Designing a minibinder for an ArsR/SmtB family transcription factor

The surface covered by the binder is a patch of helix, strand and loop on an ArsR/SmtB family transcription factor from Gulosibacter. It mixes small polar side chains with aromatic and positively charged ones. The binder is a helical protein of 89 residues.

Target sequence: MSNSPALPSPARRGSGFAWPGRVGDEAISADAAAALADALAIVADTARIRILSLLASHDPRPMTVTELTEALGCSQATVSHHLKLLVAAEVVTVERAGNWRLYRPDADALGRLIASVSTHD

Starting binder: SKRRYTREEIEEVAEEFNDLLDELLDVADEYLENDPEFAKEAMEVADEFFQRQDAFARSKDPSKFIDEQIESIFEQIREFIEYIKENAR

The two are predicted to dock like this:
């Protein structure tokens, strides 16, 4: 057995393929698979999962880099780097409030990302 | 001499600050992937620039901050980006 925890999904309407990321009755395209893999790789990181958890626990109030830095005990540069990746993966949003950047989790986007690799349930 | 900046001009400076720091992080990731000691030093230097960005964001007189500090800070960031590119590996 390889080292992946991925589990196959049961076939749905006779196609034999009900893998995450399916759109309609067709298998995932190469481009969509690459985008999904990139987003999953970004989320699959201890520090980035901790950031997502902090943002979710603070929701609906957004957090600044400074607040995340204090909670994590990392440098501002390190936290800013993680946030940049999470925003690029579209699981975190950022908005400007004056001279501040305020970060929020995108719970719908994260849920869709996780559902893309989830078997039926 | 001292200059008063419009809100739009201050916001443009804030965005350029963000863009430069994003570029610094991208360059560090790309060029120092295989040099962890240099990558650590680069992140320590980057943290000082992020602290200056936080000071700008908290400034009660952003026009004065711009007049006195911004061009020097931006030049230092650009110089450090080039330093990484020239001295990587």

All structures and binding effects described here are computed, and none has been measured. Each mutant is built on, and compared with, the reference, meaning the best design up to that point. Mutations always belong to the binder. The starting design is the first reference, and the modelling cannot place it reliably on the target.

1. D47L/F50W removes a negative charge and enlarges an aromatic ring, both in helix 2, where neither original residue has a known partner. Is this mutant predicted to hold the target more tightly? Result: Seemingly not; its modelled grip loosens. It finds no dependable position on the target, so contacts cannot explain the loss, and either mutation could be responsible.

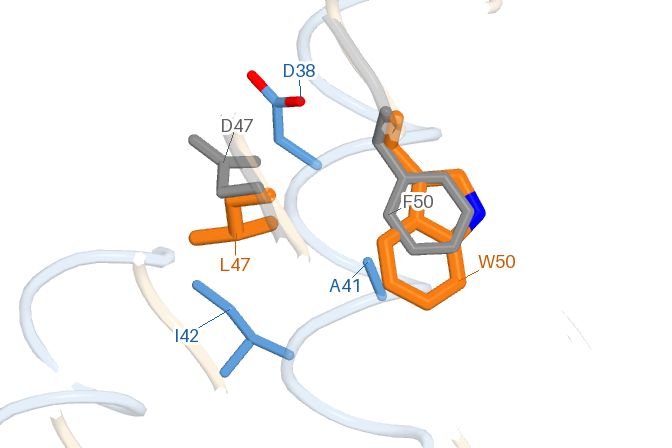
D47L/F50W near target D38, A41 and I42, with the old binder laid onto the new pose; in the close-ups, old side chains are gray, new ones orange and target residues blue. Throughout, dashed lines are the polar contacts of just the one model drawn; the text follows the consensus of the predictions, so the two can differ.

2. F50L on its own trades the helix 2 ring, whose contacts are undetermined, for a smaller hydrophobic side chain. Does it make the binder less effective in the prediction? Result: Yes, it is predicted to bind less effectively. The placement stays uncertain. With tryptophan also part of a weaker mutant, phenylalanine's particular size and shape may matter more than greasiness alone.

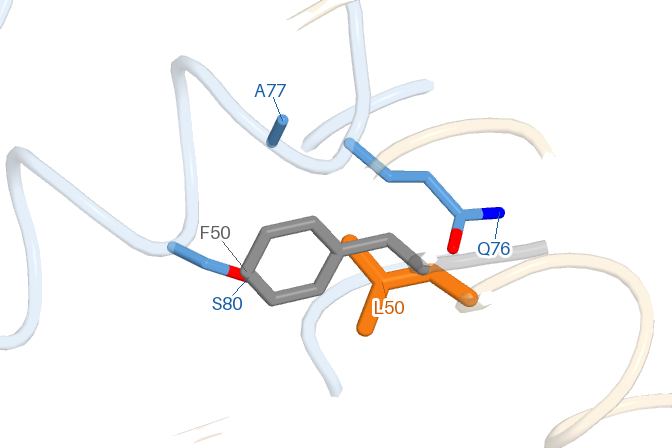
F50L beside target Q76, A77 and S80.

3. D26E/D29E lengthens two acidic side chains in helix 1, neither with an established contact. Does it make the binder bind better in the model? Result: No, predicted binding is worse. No reliable complex emerges to show why. Both charges are preserved, so the extra reach or flexibility of glutamate at one or both positions may be the drawback.

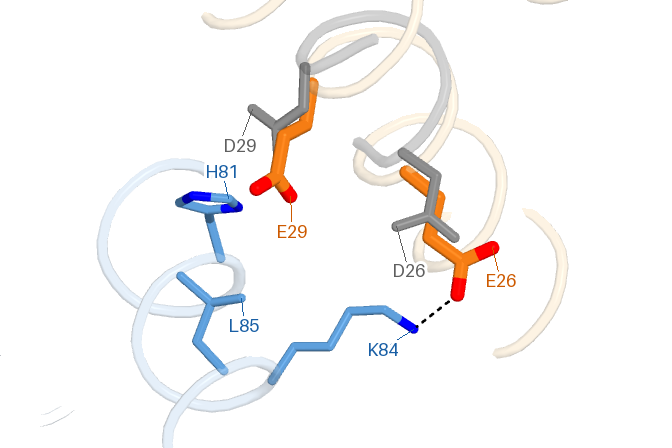
D26E/D29E beside target H81, K84 and L85.

4. D26E/A57G lengthens the helix 1 aspartate and strips a methyl group from helix 2. What the old residues touch is unknown. Does the calculation give the target a stronger partner than the reference? Result: No, it predicts a weaker one, again without a trustworthy pose. Glycine tends to destabilize helices, but D26E has now appeared in two weaker mutants, so both mutations are suspects.

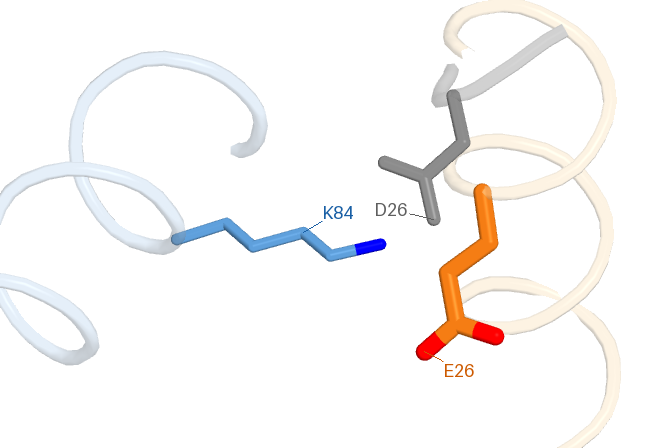
D26E beside target K84.

5. D29Y/F50Q puts a ring in place of an acid in helix 1, and a polar amide in place of a ring in helix 2. Neither old residue has contacts that can be trusted. Would this count as affinity maturation? Result: No, computed affinity erodes. The binding arrangement remains unresolved. The loss fits a preference for phenylalanine at position 50, although D29Y could contribute too.

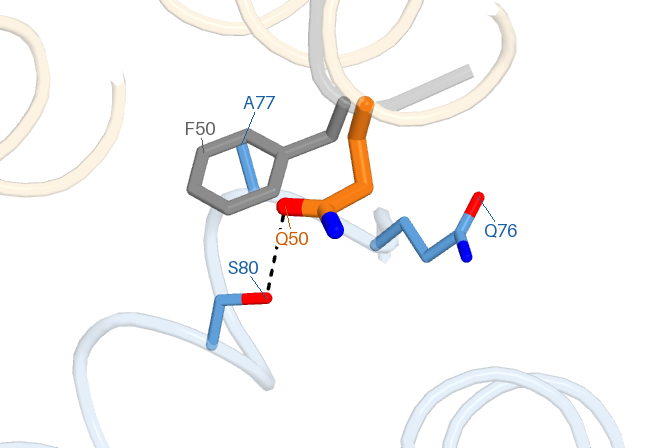
F50Q beside target Q76, A77 and S80.

6. R52S replaces a long, positive side chain in helix 2, with no known target partner, by a short neutral one. Does it reduce predicted affinity? Result: No, the prediction stays about where it is, and the reference is kept. The mutant still has no settled pose. This arginine apparently contributes little in the present design.

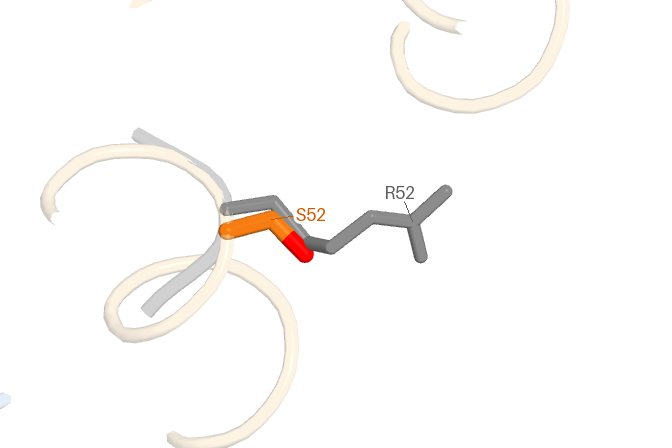
R52S, with no target residue close enough to be drawn.

7. E15I/D54R makes an acidic position in helix 1 hydrophobic and reverses a charge in helix 2. The partners of both acids are undetermined. Does this mutant hold on to the target more tightly? Result: Seemingly not; the predicted hold slackens. There is no credible pose to inspect. Shifting the binder toward positive charge may suit a basic patch poorly, but the two mutations cannot be judged separately.

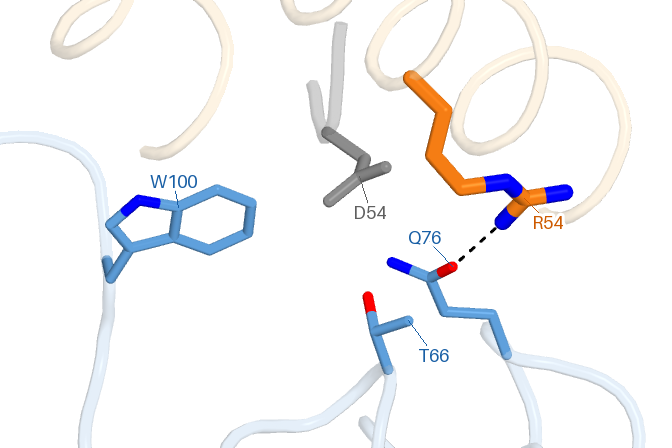
D54R beside target T66, Q76 and W100.

8. D47E/R58Q changes two helix 2 residues whose contacts are unknown, keeping the acid at 47 and removing the charge at 58. Does it render the binder less effective? Result: No, it is predicted to be about equally effective, and the reference stands. Its placement is still doubtful. Both positions seem to tolerate a polar substitute, unless opposite effects cancel.

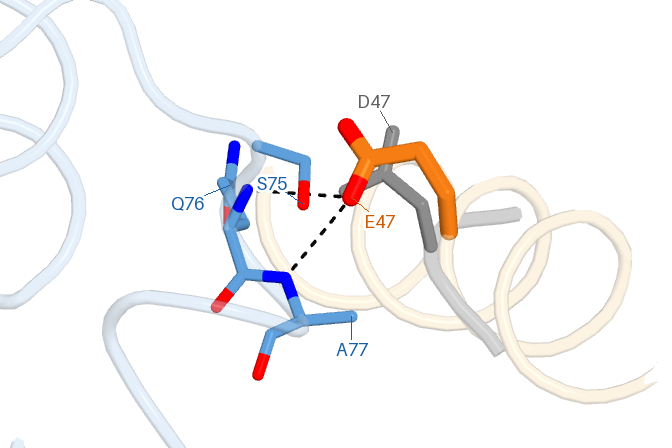
D47E beside target S75, Q76 and A77.

9. E11V/D47A swaps an acid in helix 1 and another in helix 2 for small nonpolar residues. Neither acid has an assigned partner. Does modelled binding improve? Result: No, modelled binding goes down, and no firm pose appears. Both mutants with a nonpolar residue at 47 fare worse while the one with glutamate holds level. That suggests a need for polarity there, though each carries a second mutation.

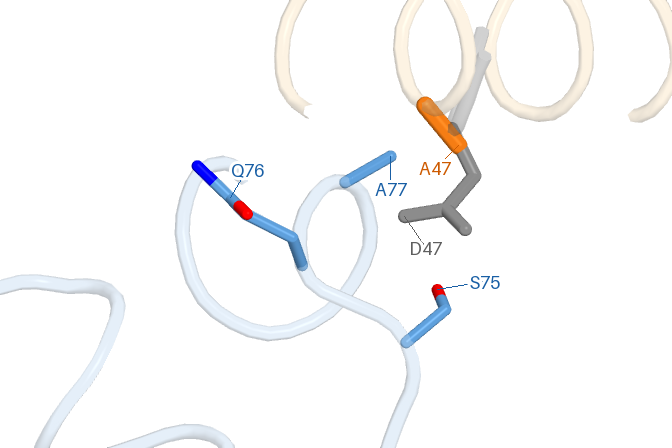
D47A beside target S75, Q76 and A77.

10. R58I alone replaces a flexible helix 2 arginine, its contacts still undefined, with a branched hydrophobic residue. Is the target expected to gain a stronger partner? Result: No, the expected partner is weaker. The complex remains too uncertain to interpret. Since glutamine is tolerated here alongside D47E, the trouble may be isoleucine's shape or lack of polarity more than the missing charge.

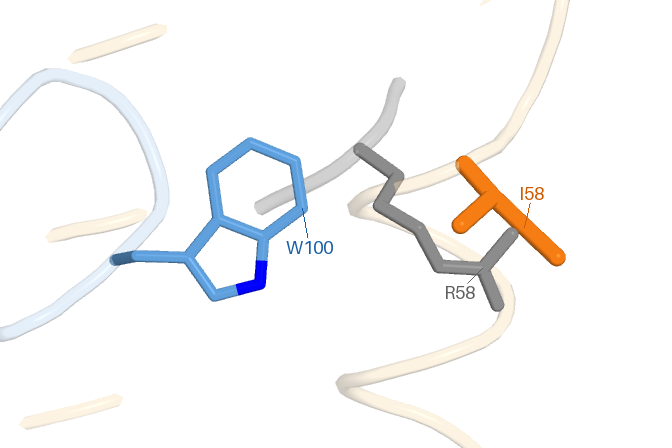
R58I beside target W100.

11. L25R/R58I combines that isoleucine with a charged replacement for a helix 1 leucine. Neither old residue can be matched to a target partner. Would this be an affinity-maturing change? Result: No, predicted affinity falls, with the binder still not reliably placed. R58I is unfavorable by itself, so this mutant says little about L25R.

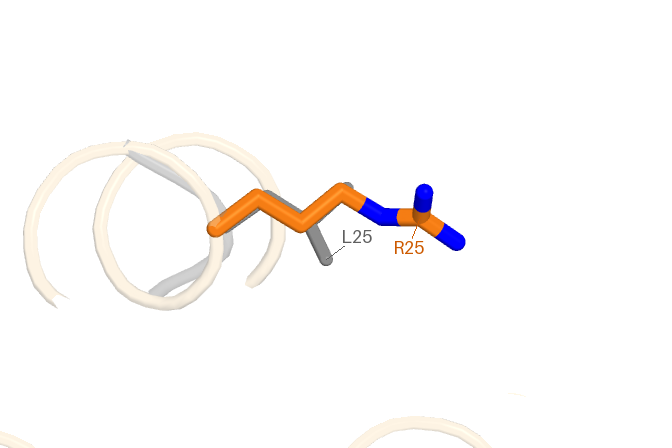
L25R, with the old binder laid onto the new pose and no target residue close enough to be drawn.

12. A57N/I73V adds a small amide to helix 2 and trims a hydrophobic side chain in helix 3. The contacts of both old residues are unknown. Does it reduce the binder's affinity? Result: No, it raises predicted affinity, and this mutant becomes the reference. The binder now takes up a well-defined position, with its N57 resting against target N99 and W100, while V73 makes no lasting target contact. Asparagine plausibly fits this turn of the target better than alanine does, although an indirect effect of I73V cannot be excluded.

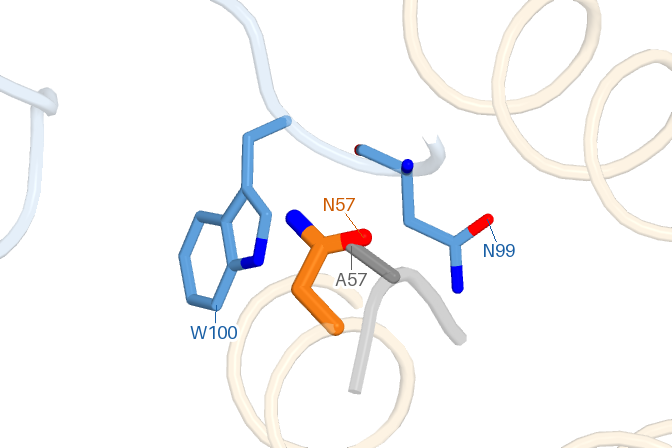
A57N beside target N99 and W100.

13. L25I/N57Y alters two interface residues. In the reference, binder L25 in helix 1 lies against target S80 and K84, and N57 in helix 2 against target N99 and W100. Does the mutant grip more tightly? Result: Seemingly not; its predicted grip is far looser, and the defined pose is lost. Isoleucine branches closer to the backbone than leucine, and tyrosine is much bulkier than asparagine, so either might spoil the fit.

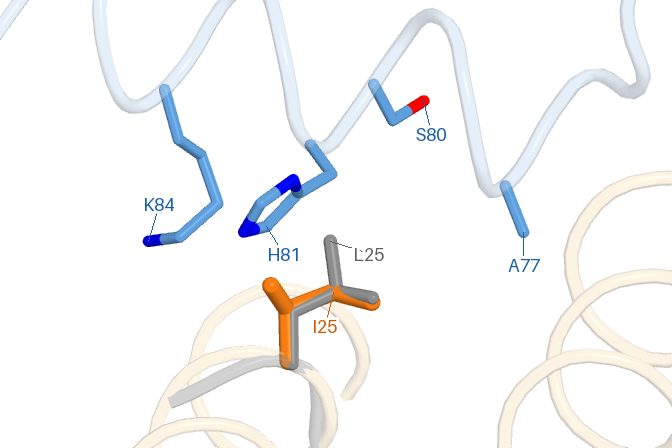
L25I near target A77, S80, H81 and K84, with the mutant laid onto the earlier design's pose.

14. L25W/N57M puts a large ring where leucine meets target S80 and K84, and a flexible nonpolar chain where asparagine meets target N99 and W100. Is the binder less effective for it? Result: Yes, it is predicted to be much less effective, and it can no longer be placed reliably. Crowding at 25 and loss of the amide at 57 are both plausible causes.

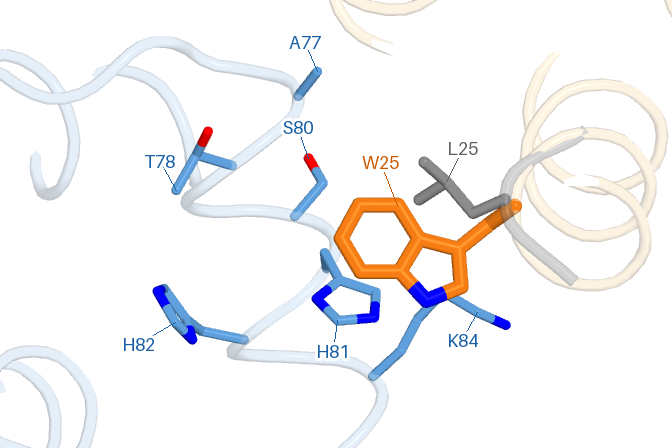
L25W near target A77, T78, S80, H81, H82 and K84, with the mutant laid onto the earlier design's pose.

15. N57D turns the amide lying against target N99 and W100 into an acid of nearly the same shape. Does it make the binder bind better? Result: No, computed binding is far worse, and the pose dissolves into uncertainty. This single mutation shows how sensitive position 57 is. Aspartate adds a charge and cannot donate a side-chain hydrogen bond. Taken with the other residues tried here, this suggests that the site wants a compact, neutral, polar group.

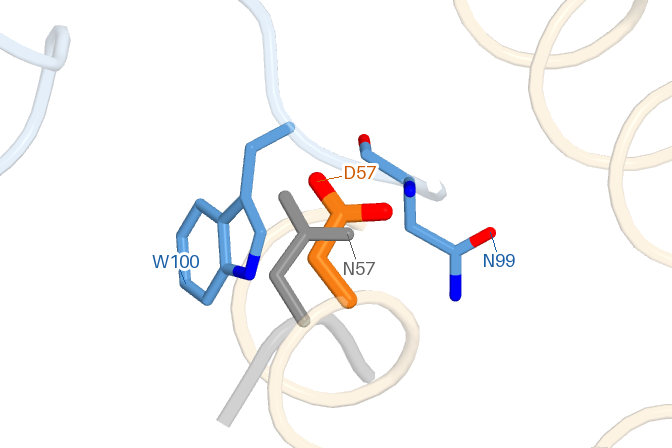
N57D beside target N99 and W100.

16. N18Y replaces a helix 1 asparagine that touches target R101 with a large aromatic residue. Does it give the target a stronger partner than the reference? Result: Yes, a far stronger one by prediction, and it becomes the new reference. Y18 lies against both W100 and R101 of the target and forms a hydrogen bond to the R101 backbone. Binder N57 also gains a hydrogen bond, to the backbone of target N99. Tyrosine probably suits this strand because its ring offers a broad face to tryptophan and arginine while its hydroxyl can reach a polar partner.

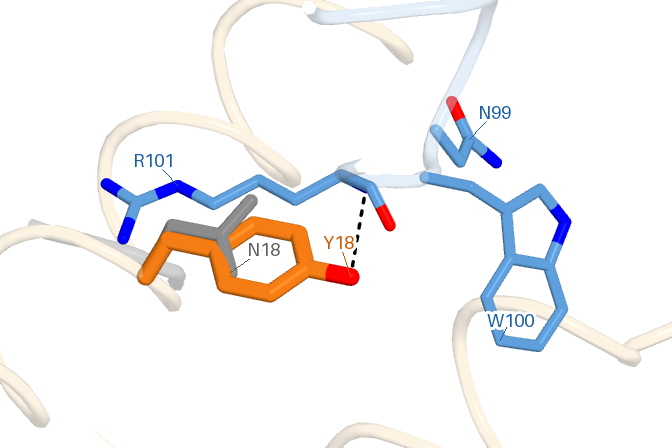
N18Y beside target N99, W100 and R101.

17. E11H/D22Q removes two acids from helix 1. Binder E11 rests on target G98, and D22 forms a salt bridge with target R101. Would this count as affinity maturation? Result: No, predicted affinity stays roughly flat, and the reference is unchanged. H11 still meets G98, but Q22 gives up the salt bridge and only grazes target K84. Binder E15 leaves target R96, and Y18 loses its W100 contact and its hydrogen bond to R101. Meanwhile, binder D29 gains a salt bridge with target K84, D47 reaches target A77, and D54 reaches target Q76. These gains along the target's helical surface may offset the losses on its strands.

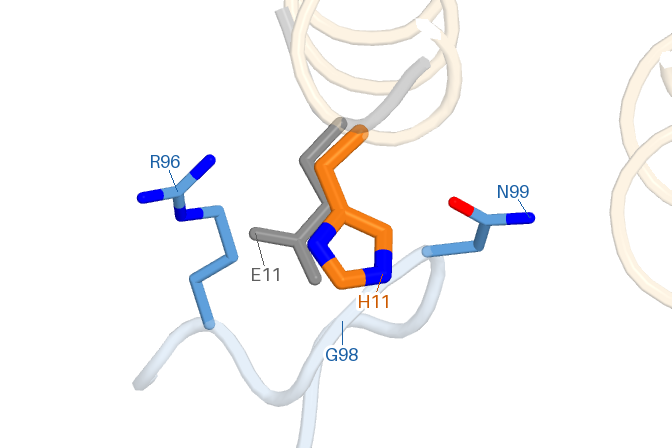
E11H beside target R96, G98 and N99.

18. Y18M/D19E changes two neighbors in helix 1. Binder Y18 contacts target W100 and R101 and hydrogen-bonds to the R101 backbone, while D19 makes a salt bridge with R101. Does the pair reduce affinity? Result: Yes, it reduces modelled affinity sharply. M18 still touches R101 but has neither the W100 contact nor the hydrogen bond, and E19 has no persistent partner. Losing the ring and hydroxyl is a likely cause, given the effect of N18Y, but the broken salt bridge may matter as well.

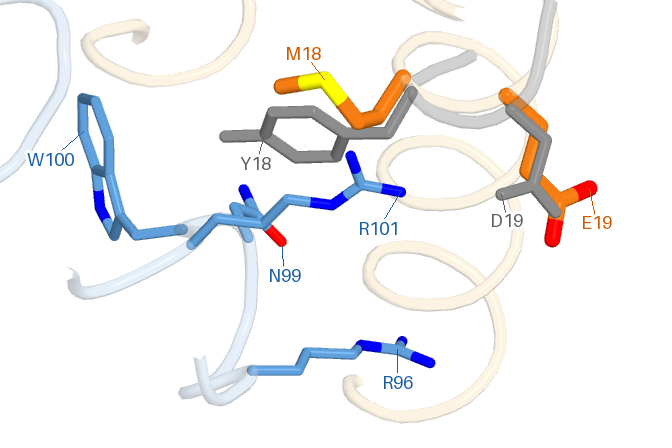
Y18M/D19E beside target R96, N99, W100 and R101.

19. A28I/E33K enlarges a hydrophobic residue in helix 1 and reverses a charge in the following loop. Neither old residue keeps in contact with the target. Does this mutant hold on more tightly? Result: Seemingly yes; its predicted hold is firmer, and it becomes the reference. Neither new residue makes a steady target contact, so the interface does not explain the gain. Better internal packing or a change in charge balance is possible, and neither mutation can be credited alone.

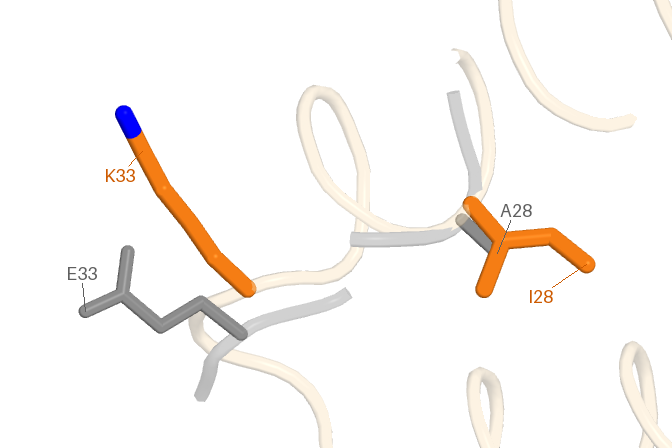
A28I/E33K, with no target residue close enough to be drawn.

The best design overall carries N18Y/A28I/E33K/A57N/I73V. It is predicted to bind far better than the starting design, with a well-defined modelled interface.

Final binder: SKRRYTREEIEEVAEEFYDLLDELLDVIDEYLKNDPEFAKEAMEVADEFFQRQDAFNRSKDPSKFIDEQIESVFEQIREFIEYIKENAR

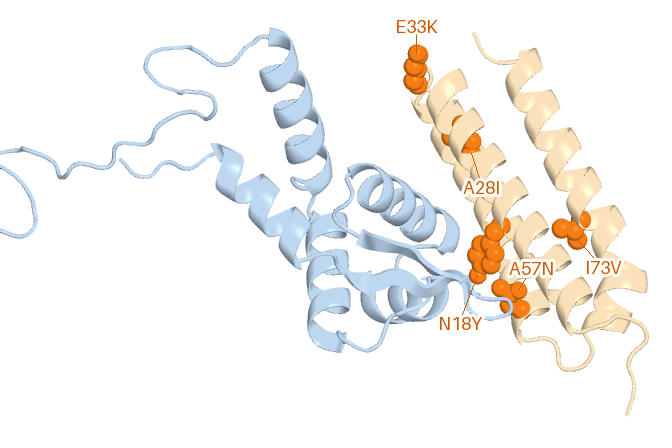
The whole final complex, with the target in pale blue, the binder in pale orange and the side chains that differ from the start as orange spheres.

What does this target want from a binder? The predictions most clearly favor two residues facing the target's N99, W100 and R101. Position 18 does best with tyrosine, which combines aromatic packing with a hydrogen bond to the R101 backbone. Position 57 does best with asparagine, a small neutral amide that lies against N99 and W100 and bonds to the N99 backbone. Nearby, binder E11, A14, E15 and R58 rest on target G98, N99, R96 and W100, respectively.

The final model also places acids opposite the target's positive charges: binder D19 and D22 pair with R101, and D26 with K84, although D22 can be given up in one mutant at little net cost. Hydrophobic side chains cover the target's helix, with binder L25 on S80, H81 and K84, M43 on A77, and F50 on Q76, A77 and S80. Around them, aspartates supply hydrogen bonds: D29 to target H81, D47 to the backbone of Q76 and A77, and D54 to T66.

The predictions argue against aspartate at 57, leucine at 50 and isoleucine at 58, each unfavorable alone. With less certainty, because the mutations come in pairs, they also discourage bulky residues at 57, replacing L25 or Y18, making position 47 nonpolar, reversing the charge at 54, and lengthening the aspartates at 19, 26 and 29.